# A nanobody against a Chryseobacterium plasmid stabilization protein

The target was a plasmid stabilization protein from the Chryseobacterium group, or possibly one domain of it.

Target sequence: MAFKIIISDEAKADLEHSYLYYKTKVNKKIADNFFKDFKSSLNTISKNPYFKIWFEDFHGKLMKKYPFLIFYTIDKNAGIIVVSRVFHTSKNPEKYP

Starting nanobody: EVQLVESGGGLVQPGGSLRLSCVGSGRFFNSLSAGWYRQAPGQEPEFLARITNNGRTIYADSVKGRFTISRDLAKSTVYLQMDYLKPEDTAVYYCNAGDFLDMKEAWGQGTQVTVSS

A model of the two together, with the target as the first chain:
């Protein structure tokens, strides 16, 4: 049974920031493809969520086409995954709260 | 449902400044992402600036360094400070607010900004 995914307010803001970056710096097609890559990665996470733990209890999944990590936590008892952040791989995770 | 009321538009000389206001009403307005767009006659709408639900700001290159978006949560108001205005900034300016993933956005009626000698 696939996990239910909840996207946190922080992750929504991360996504909106990156989407608008691509839309304004490149074009809408590249921005839309970023969002499609994110959705595809969420589908993979929902089916097999036990990717590498990066710190504490946060798992990370690298997006396939775009250089971003999706950070999330797993509540096995509730069958829920909470996406906490979506960071560009050039960012230092230790500089974020 | 969120309702938005814009104000602050008008006629200004090149090099001048204006501050647009967008007052939001309704439940949860302060937790929504909000932003500004503009549209000149015969042109596609242009994204200008956005302030995310957690306070981060995003600017289009065309206005970066000249325009500043900010938010006063106590007044349920989002501002666009526009400095060093140019004739090409002439347009109808629209406030917008919503949840990025929900696709359910509210728009203001627009306020005219005219930059002319």

The site was mainly a helical stretch from Asp9 to Lys25, mixing charged and hydrophobic side chains, together with Phe35, Phe38 and Lys39 on another helix and Ile7 on a strand. Numbering is sequential along each chain, without an antibody scheme. All structures and binding effects here were computed predictions rather than measurements.

Initially, the binder's Ser33 (CDR1) and Arg50 (CDR2) engaged target Glu16, while CDR3 lay against target Phe35. Each round mutated the binder's best version so far, the template, and was compared with it. Only improvements were carried forward.

## CDR2 and CDR3 along the helix

Round 1, Ile58→Val + Phe100→Trp, probably gave a worse binder. Ile58 had rested on target His17 and Leu20, and Phe100 on Leu15, Glu16, Tyr19 and Phe35. No reliable pose emerged, so neither the shorter valine nor the bulkier tryptophan could be singled out.

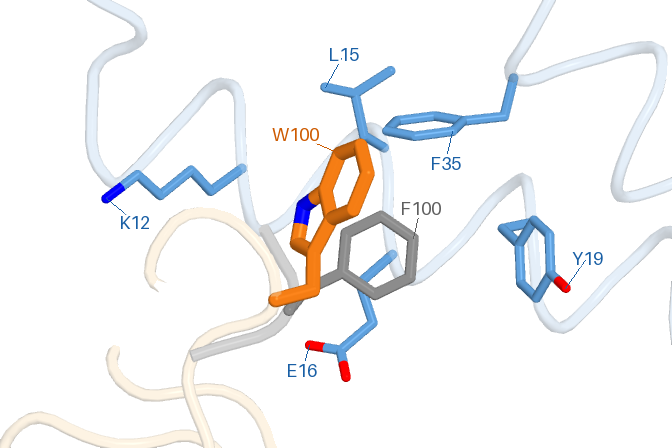
Phe100→Trp overlaid on the template's pose near target Leu15, Glu16, Tyr19 and Phe35, with the old side chain gray, the new one orange and target residues blue. These views use one predicted model apiece and draw its polar contacts as dashes; a bond that most other predictions lack is treated as absent in the text.

In round 2, the Thr52→Ser + Asn54→Val change was predicted to be neutral for binding. Ser52 only grazed target Ala13, where threonine had packed, while Val54 settled against target Asp9. A small loss and a small gain may have cancelled.

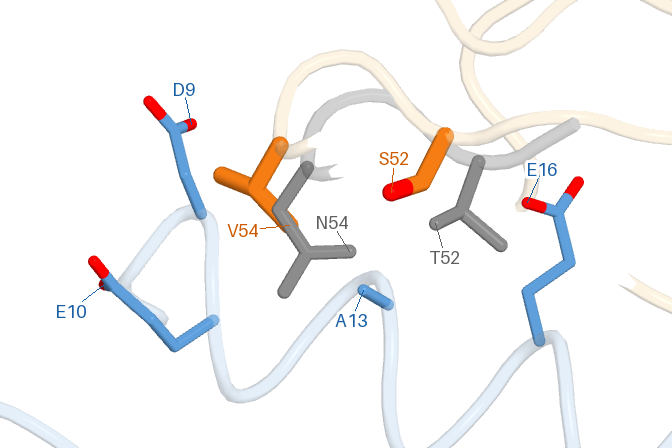
Thr52→Ser and Asn54→Val beside target Asp9, Glu10, Ala13 and Glu16.

The round 3 binder, bearing Thr52→Ser + Asn53→Val, was expected to hold the target better and became the template. Ser52 kept the contact with target Ala13 and added a hydrogen bond to Glu16. Val53 packed against target Asp9, which asparagine had merely brushed. Either gain could have contributed.

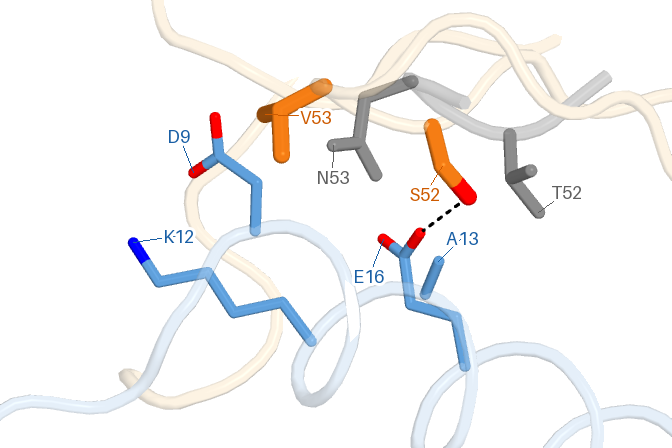
Thr52→Ser and Asn53→Val beside target Asp9, Lys12, Ala13 and Glu16.

Round 4, Ile58→Tyr, probably made a better binder and was kept. Tyrosine preserved the contacts with target His17 and Leu20, reached Tyr21 and hydrogen-bonded to Thr24. A long aromatic side chain with a polar tip apparently suited this partly polar surface.

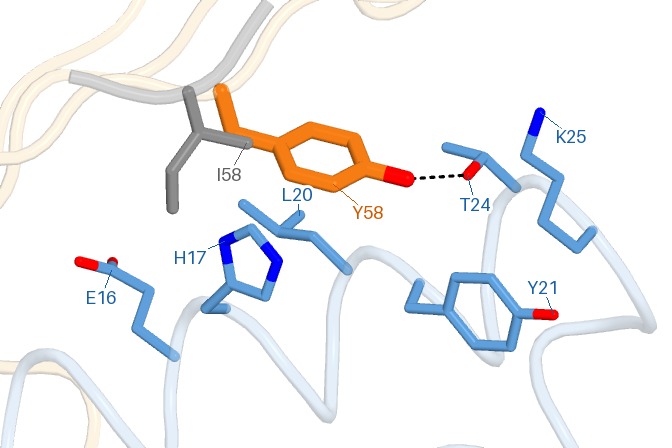
Ile58→Tyr beside target His17, Leu20, Tyr21 and Thr24.

## The Phe35 patch and the Glu16 region

In round 5, Leu101→Phe was predicted to hurt binding. The ring kept target Ile7 and Phe35 and exchanged Lys12 for Phe38, while the binder's Met103 lost contact with Phe35. The rigid ring may have unsettled neighboring CDR3 packing.

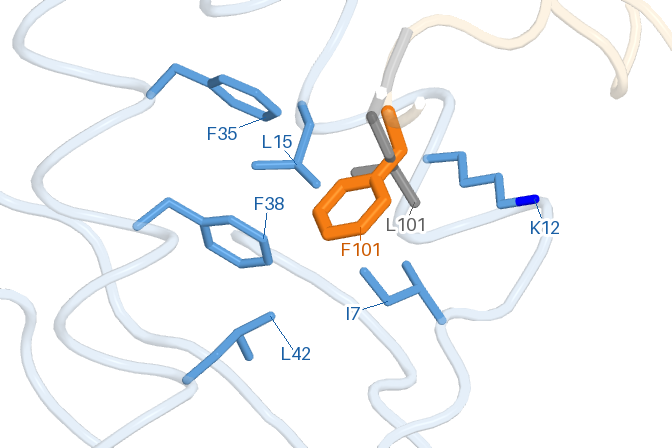
Leu101→Phe among target Ile7, Lys12, Phe35 and Phe38.

With Ser33→Phe + Asn54→Glu + Tyr58→His, the round 6 binder was expected to attach far more weakly. It had no dependable pose. Phenylalanine could not replace the serine's hydrogen bond to target Glu16, glutamate brought negative charge near target Asp9 and Glu10, and histidine had less reach than tyrosine. Any of these could have mattered.

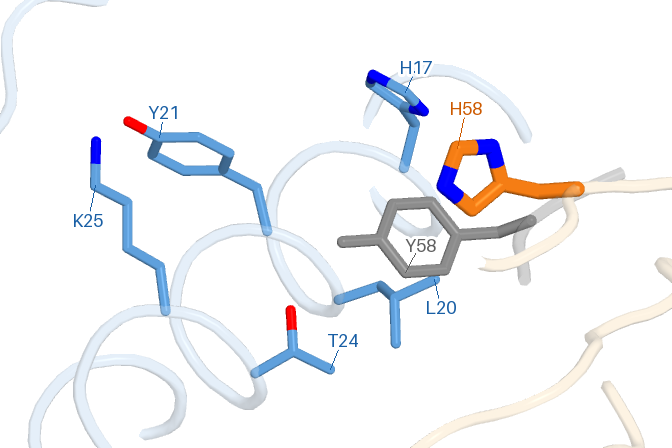
Tyr58→His beside target His17, Leu20, Tyr21 and Thr24.

Round 7, Val53→Leu + Leu101→Ile, probably yielded a worse binder. Leu53 touched target Asp9 as valine had, while Ile101 retained target Ile7 and Lys12 but lost Phe35.

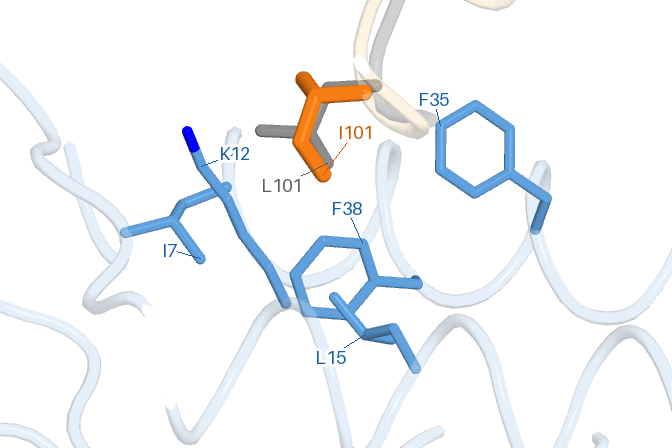
Leu101→Ile among target Ile7, Lys12, Leu15 and Phe35.

In round 8, Leu101→Ile alone was modelled as neutral for binding, so leucine stayed. The same Phe35 contact disappeared at no evident cost. This implicated Leu53 in the previous decline, although its contacts did not explain why.

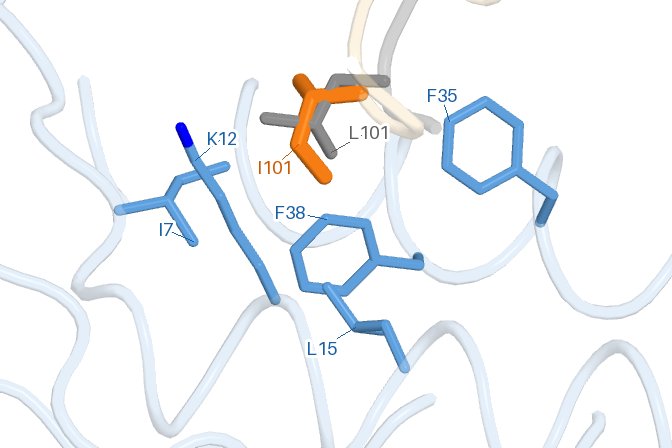
Leu101→Ile with target Ile7, Lys12, Phe35 and Phe38.

The round 9 binder, carrying Asp99→Trp + Phe100→Lys, was predicted to bind far worse. No credible pose was found. Asp99 had only skimmed target Lys12, whereas Phe100 had occupied a largely hydrophobic patch. Placing a charge there was plausibly costly, though the tryptophan's bulk might also have interfered.

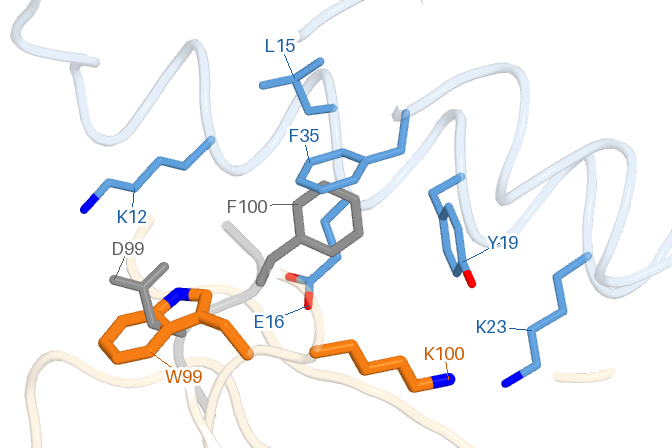
Asp99→Trp and Phe100→Lys overlaid on the template's pose near target Lys12, Leu15, Tyr19 and Phe35.

Round 10, Ser33→Gln + Arg50→His + Arg56→Tyr, probably gave a far worse binder. Ser33 had hydrogen-bonded to target Glu16, and the arginines had formed salt bridges with Glu16 and Asp14, respectively. Replacing all three polar partners left no trustworthy pose and no way to divide the blame.

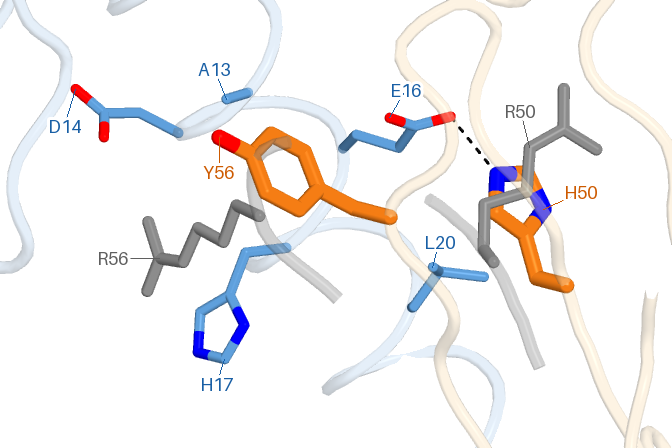
Arg50→His and Arg56→Tyr beside target Asp14, Glu16, His17 and Leu20.

In round 11, Ser52→Thr was predicted to hurt binding severely. Serine had touched target Ala13 and hydrogen-bonded to Glu16, whereas the variant could not be placed with confidence. Threonine had been tolerated in the starting design, so its extra methyl group perhaps conflicted with the arrangement adopted since Val53 and Tyr58 arrived.

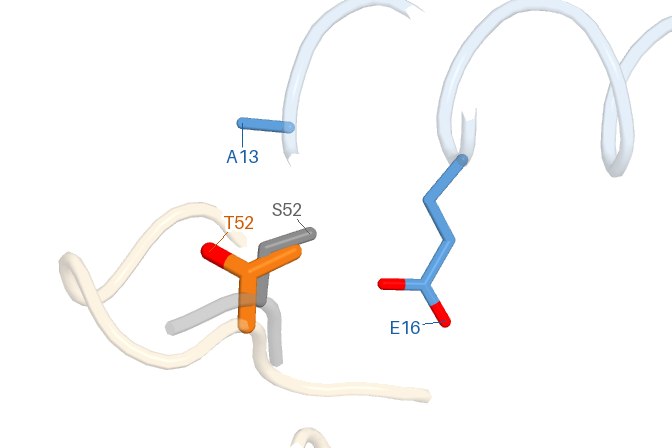
Ser52→Thr beside target Ala13 and Glu16.

The round 12 binder, bearing Asn54→Val + Phe100→Leu, was expected to grip better and became the template. Val54 packed against target Asp9 and Glu10. Leu100 kept target Glu16 and Phe35 but traded Leu15 and Tyr19 for Leu20.

The binder's Leu101 now reached target Phe38 and hydrogen-bonded through its backbone to Lys39, and its Arg56 bonded to the backbone of target Glu10. The new fit apparently outweighed the loss of the bonds from Arg50 and Ser52 to target Glu16, though neither mutation was tested alone.

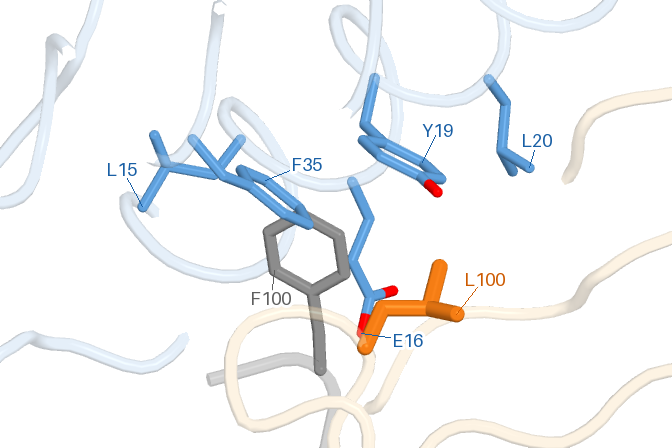
Phe100→Leu among target Leu15, Glu16, Tyr19, Leu20 and Phe35.

## The helix face and the Phe38–Lys39 edge

Round 13, Arg50→Ile + Arg56→Lys + Tyr58→Phe, probably produced a far worse binder. Ile50 still touched target Leu20, and Lys56 kept the Asp14 salt bridge but lost the bond to Glu10. Phe58 retained its packing but lacked a hydroxyl for target Thr24. CDR3 contacts also shifted, and the binder's Tyr37 lost a hydrogen bond to target Lys23, suggesting that packing could not replace these polar links.

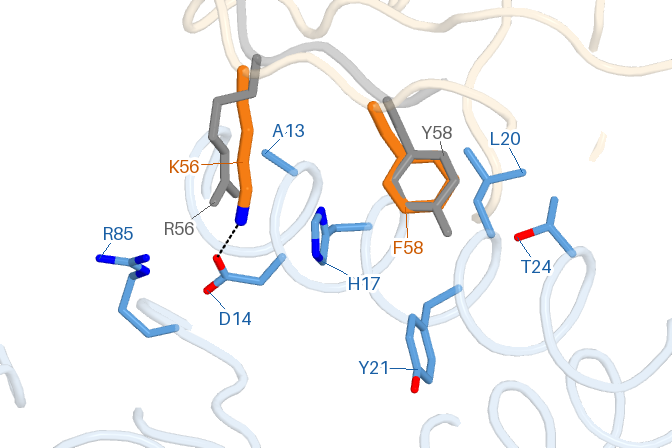
Arg56→Lys and Tyr58→Phe beside target Asp14, His17, Tyr21 and Thr24.

In round 14, Gly98→Ala + Leu101→Thr was predicted to weaken binding. Ala98 lost glycine's faint contact with target Glu16. Thr101 touched only target Ile7, abandoning Phe35, Phe38 and Lys39, and the returning salt bridge from binder Arg50 to Glu16 did not compensate. Threonine was perhaps too small and polar, though alanine could also have constrained the loop.

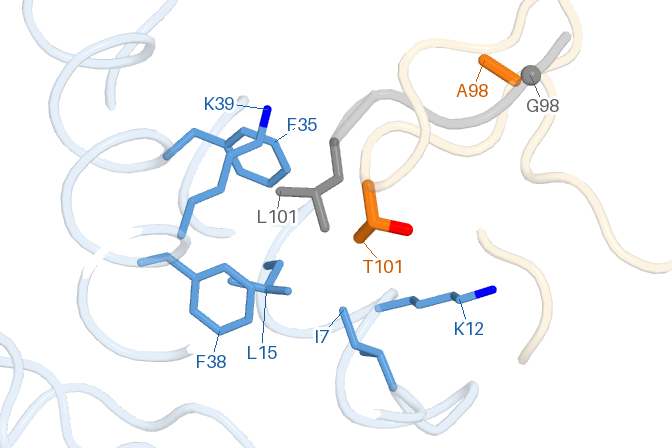
Gly98→Ala and Leu101→Thr with target Ile7, Phe35, Phe38 and Lys39.

With Ser33→Arg + Tyr58→Ile, the round 15 binder was expected to hold far less well. It lacked a convincing pose. Isoleucine reversed the gain of round 4, and arginine, despite complementing target Glu16 in charge, may have been too large for the serine's place.

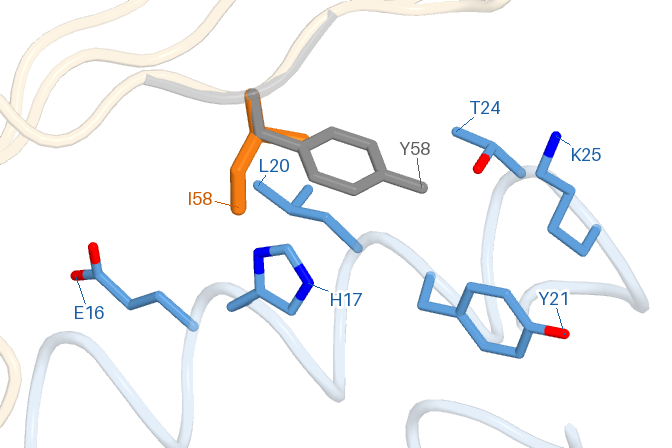
Tyr58→Ile overlaid on the template's pose near target His17, Leu20, Tyr21 and Thr24.

Round 16, Leu101→Ile, was probably a neutral change and was not retained. Isoleucine exchanged packing on target Phe38 and Lys39 for Lys12 and Leu15, while keeping Phe35 and the backbone bond to Lys39. The patch seemed to accept either aliphatic shape.

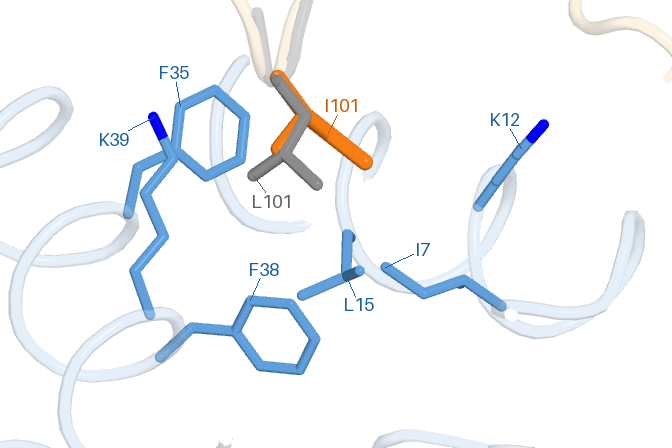
Leu101→Ile among target Lys12, Leu15, Phe35, Phe38 and Lys39.

In round 17, Leu101→Met left predicted binding about the same, and the template stood. Flexible, hydrophobic methionine reproduced leucine's contacts with target Phe35, Phe38 and Lys39, including the backbone bond.

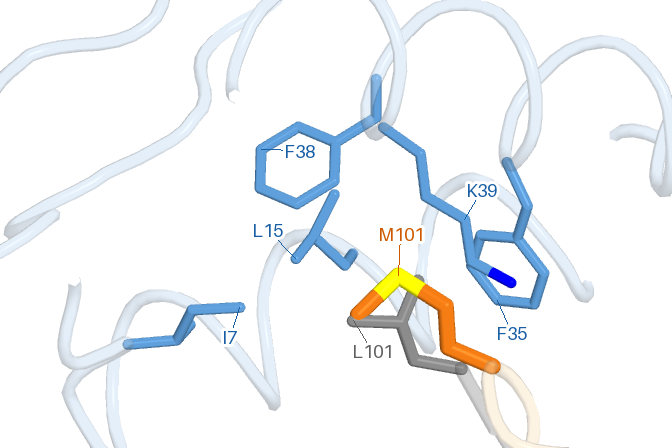
Leu101→Met beside target Phe35, Phe38 and Lys39.

The round 18 binder, bearing Ser52→Asp + Leu101→Phe, was predicted to bind far worse. Asp52 still touched target Ala13 but put negative charge near Glu16. Phe101 spread across target Ile7, Lys12, Leu15, Phe35 and Phe38 yet lost the Lys39 bond. Hydrogen bonds from the binder's Tyr37, Arg56 and Tyr58 also vanished, so broader packing did not mean a better fit.

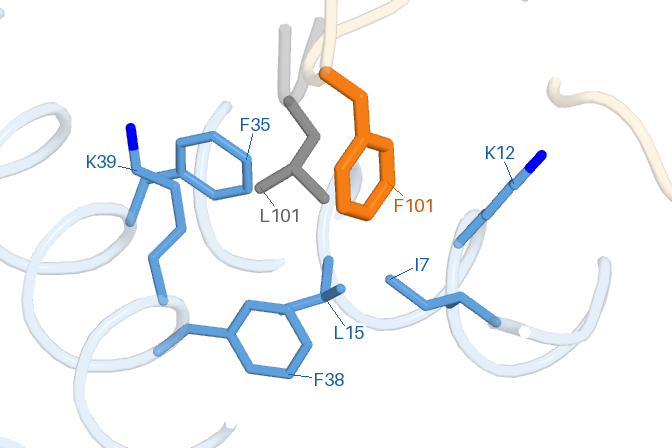
Leu101→Phe among target Ile7, Leu15, Phe35, Phe38 and Lys39.

## The acidic end of the helix

Round 19, Ser31→Arg + Arg56→Ser + Met103→Gly, probably gave a better binder and was adopted. Arg31 formed a salt bridge with target Asp9, where serine had made no lasting contact. Ser56 gave up the bonds to target Glu10 and Asp14 but removed a positive charge near Arg85. Gly103 dropped methionine's contact with target Asp32, and the binder's Asp99 now lay near the like-charged target Glu16. Better placement of positive charge was a plausible, unisolated cause.

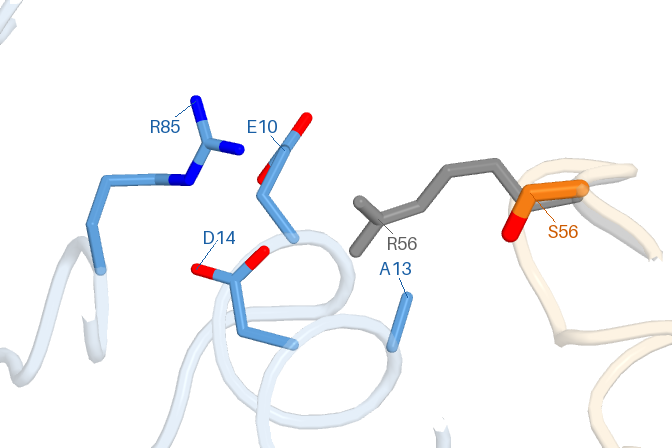
Arg56→Ser beside target Glu10, Ala13, Asp14 and Arg85.

## The whole interface

This design was the best overall, with a confidently modelled interface and far better predicted binding than the start. It carried Ser31→Arg + Thr52→Ser + Asn53→Val + Asn54→Val + Arg56→Ser + Ile58→Tyr + Phe100→Leu + Met103→Gly.

Final nanobody: EVQLVESGGGLVQPGGSLRLSCVGSGRFFNRLSAGWYRQAPGQEPEFLARISVVGSTYYADSVKGRFTISRDLAKSTVYLQMDYLKPEDTAVYYCNAGDLLDGKEAWGQGTQVTVSS

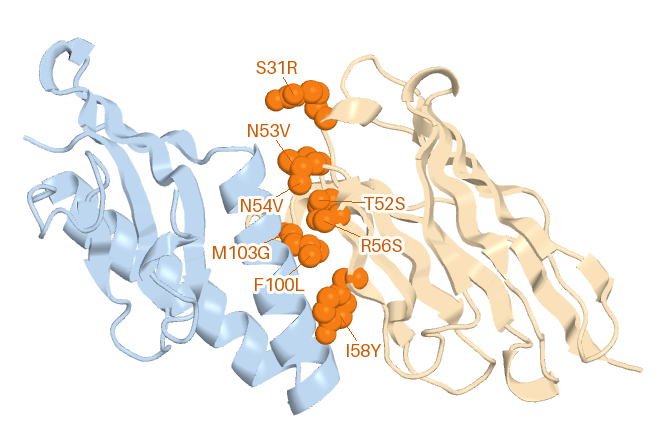
The final complex, with the target pale blue, the binder pale orange and side chains differing from the start shown as orange spheres.

The predictions favored tyrosine at binder position 58, covering target His17, Leu20 and Tyr21 and bonding to Thr24. In CDR3 they favored leucine at 100 and a medium-sized aliphatic residue at 101, where leucine, isoleucine and methionine performed alike against the Phe35 patch.

Along the acidic stretch, the favored binder had small serines at 33 and 52 near target Glu16 and Ala13, with valines at 53 and 54 and arginine at 31 against target Asp9. Its unchanged Phe47 and Arg50 covered target Leu20, and its Asp61 paired with target Lys25.

The clearest substitutions to avoid were phenylalanine at binder position 101, threonine at 52 in the improved loop and, by inference, leucine at 53. On evidence from combined mutations only, the predictions also disfavored larger residues at 33, replacement of Arg50, acids facing the acidic stretch, tryptophan or lysine at 100, and threonine at 101.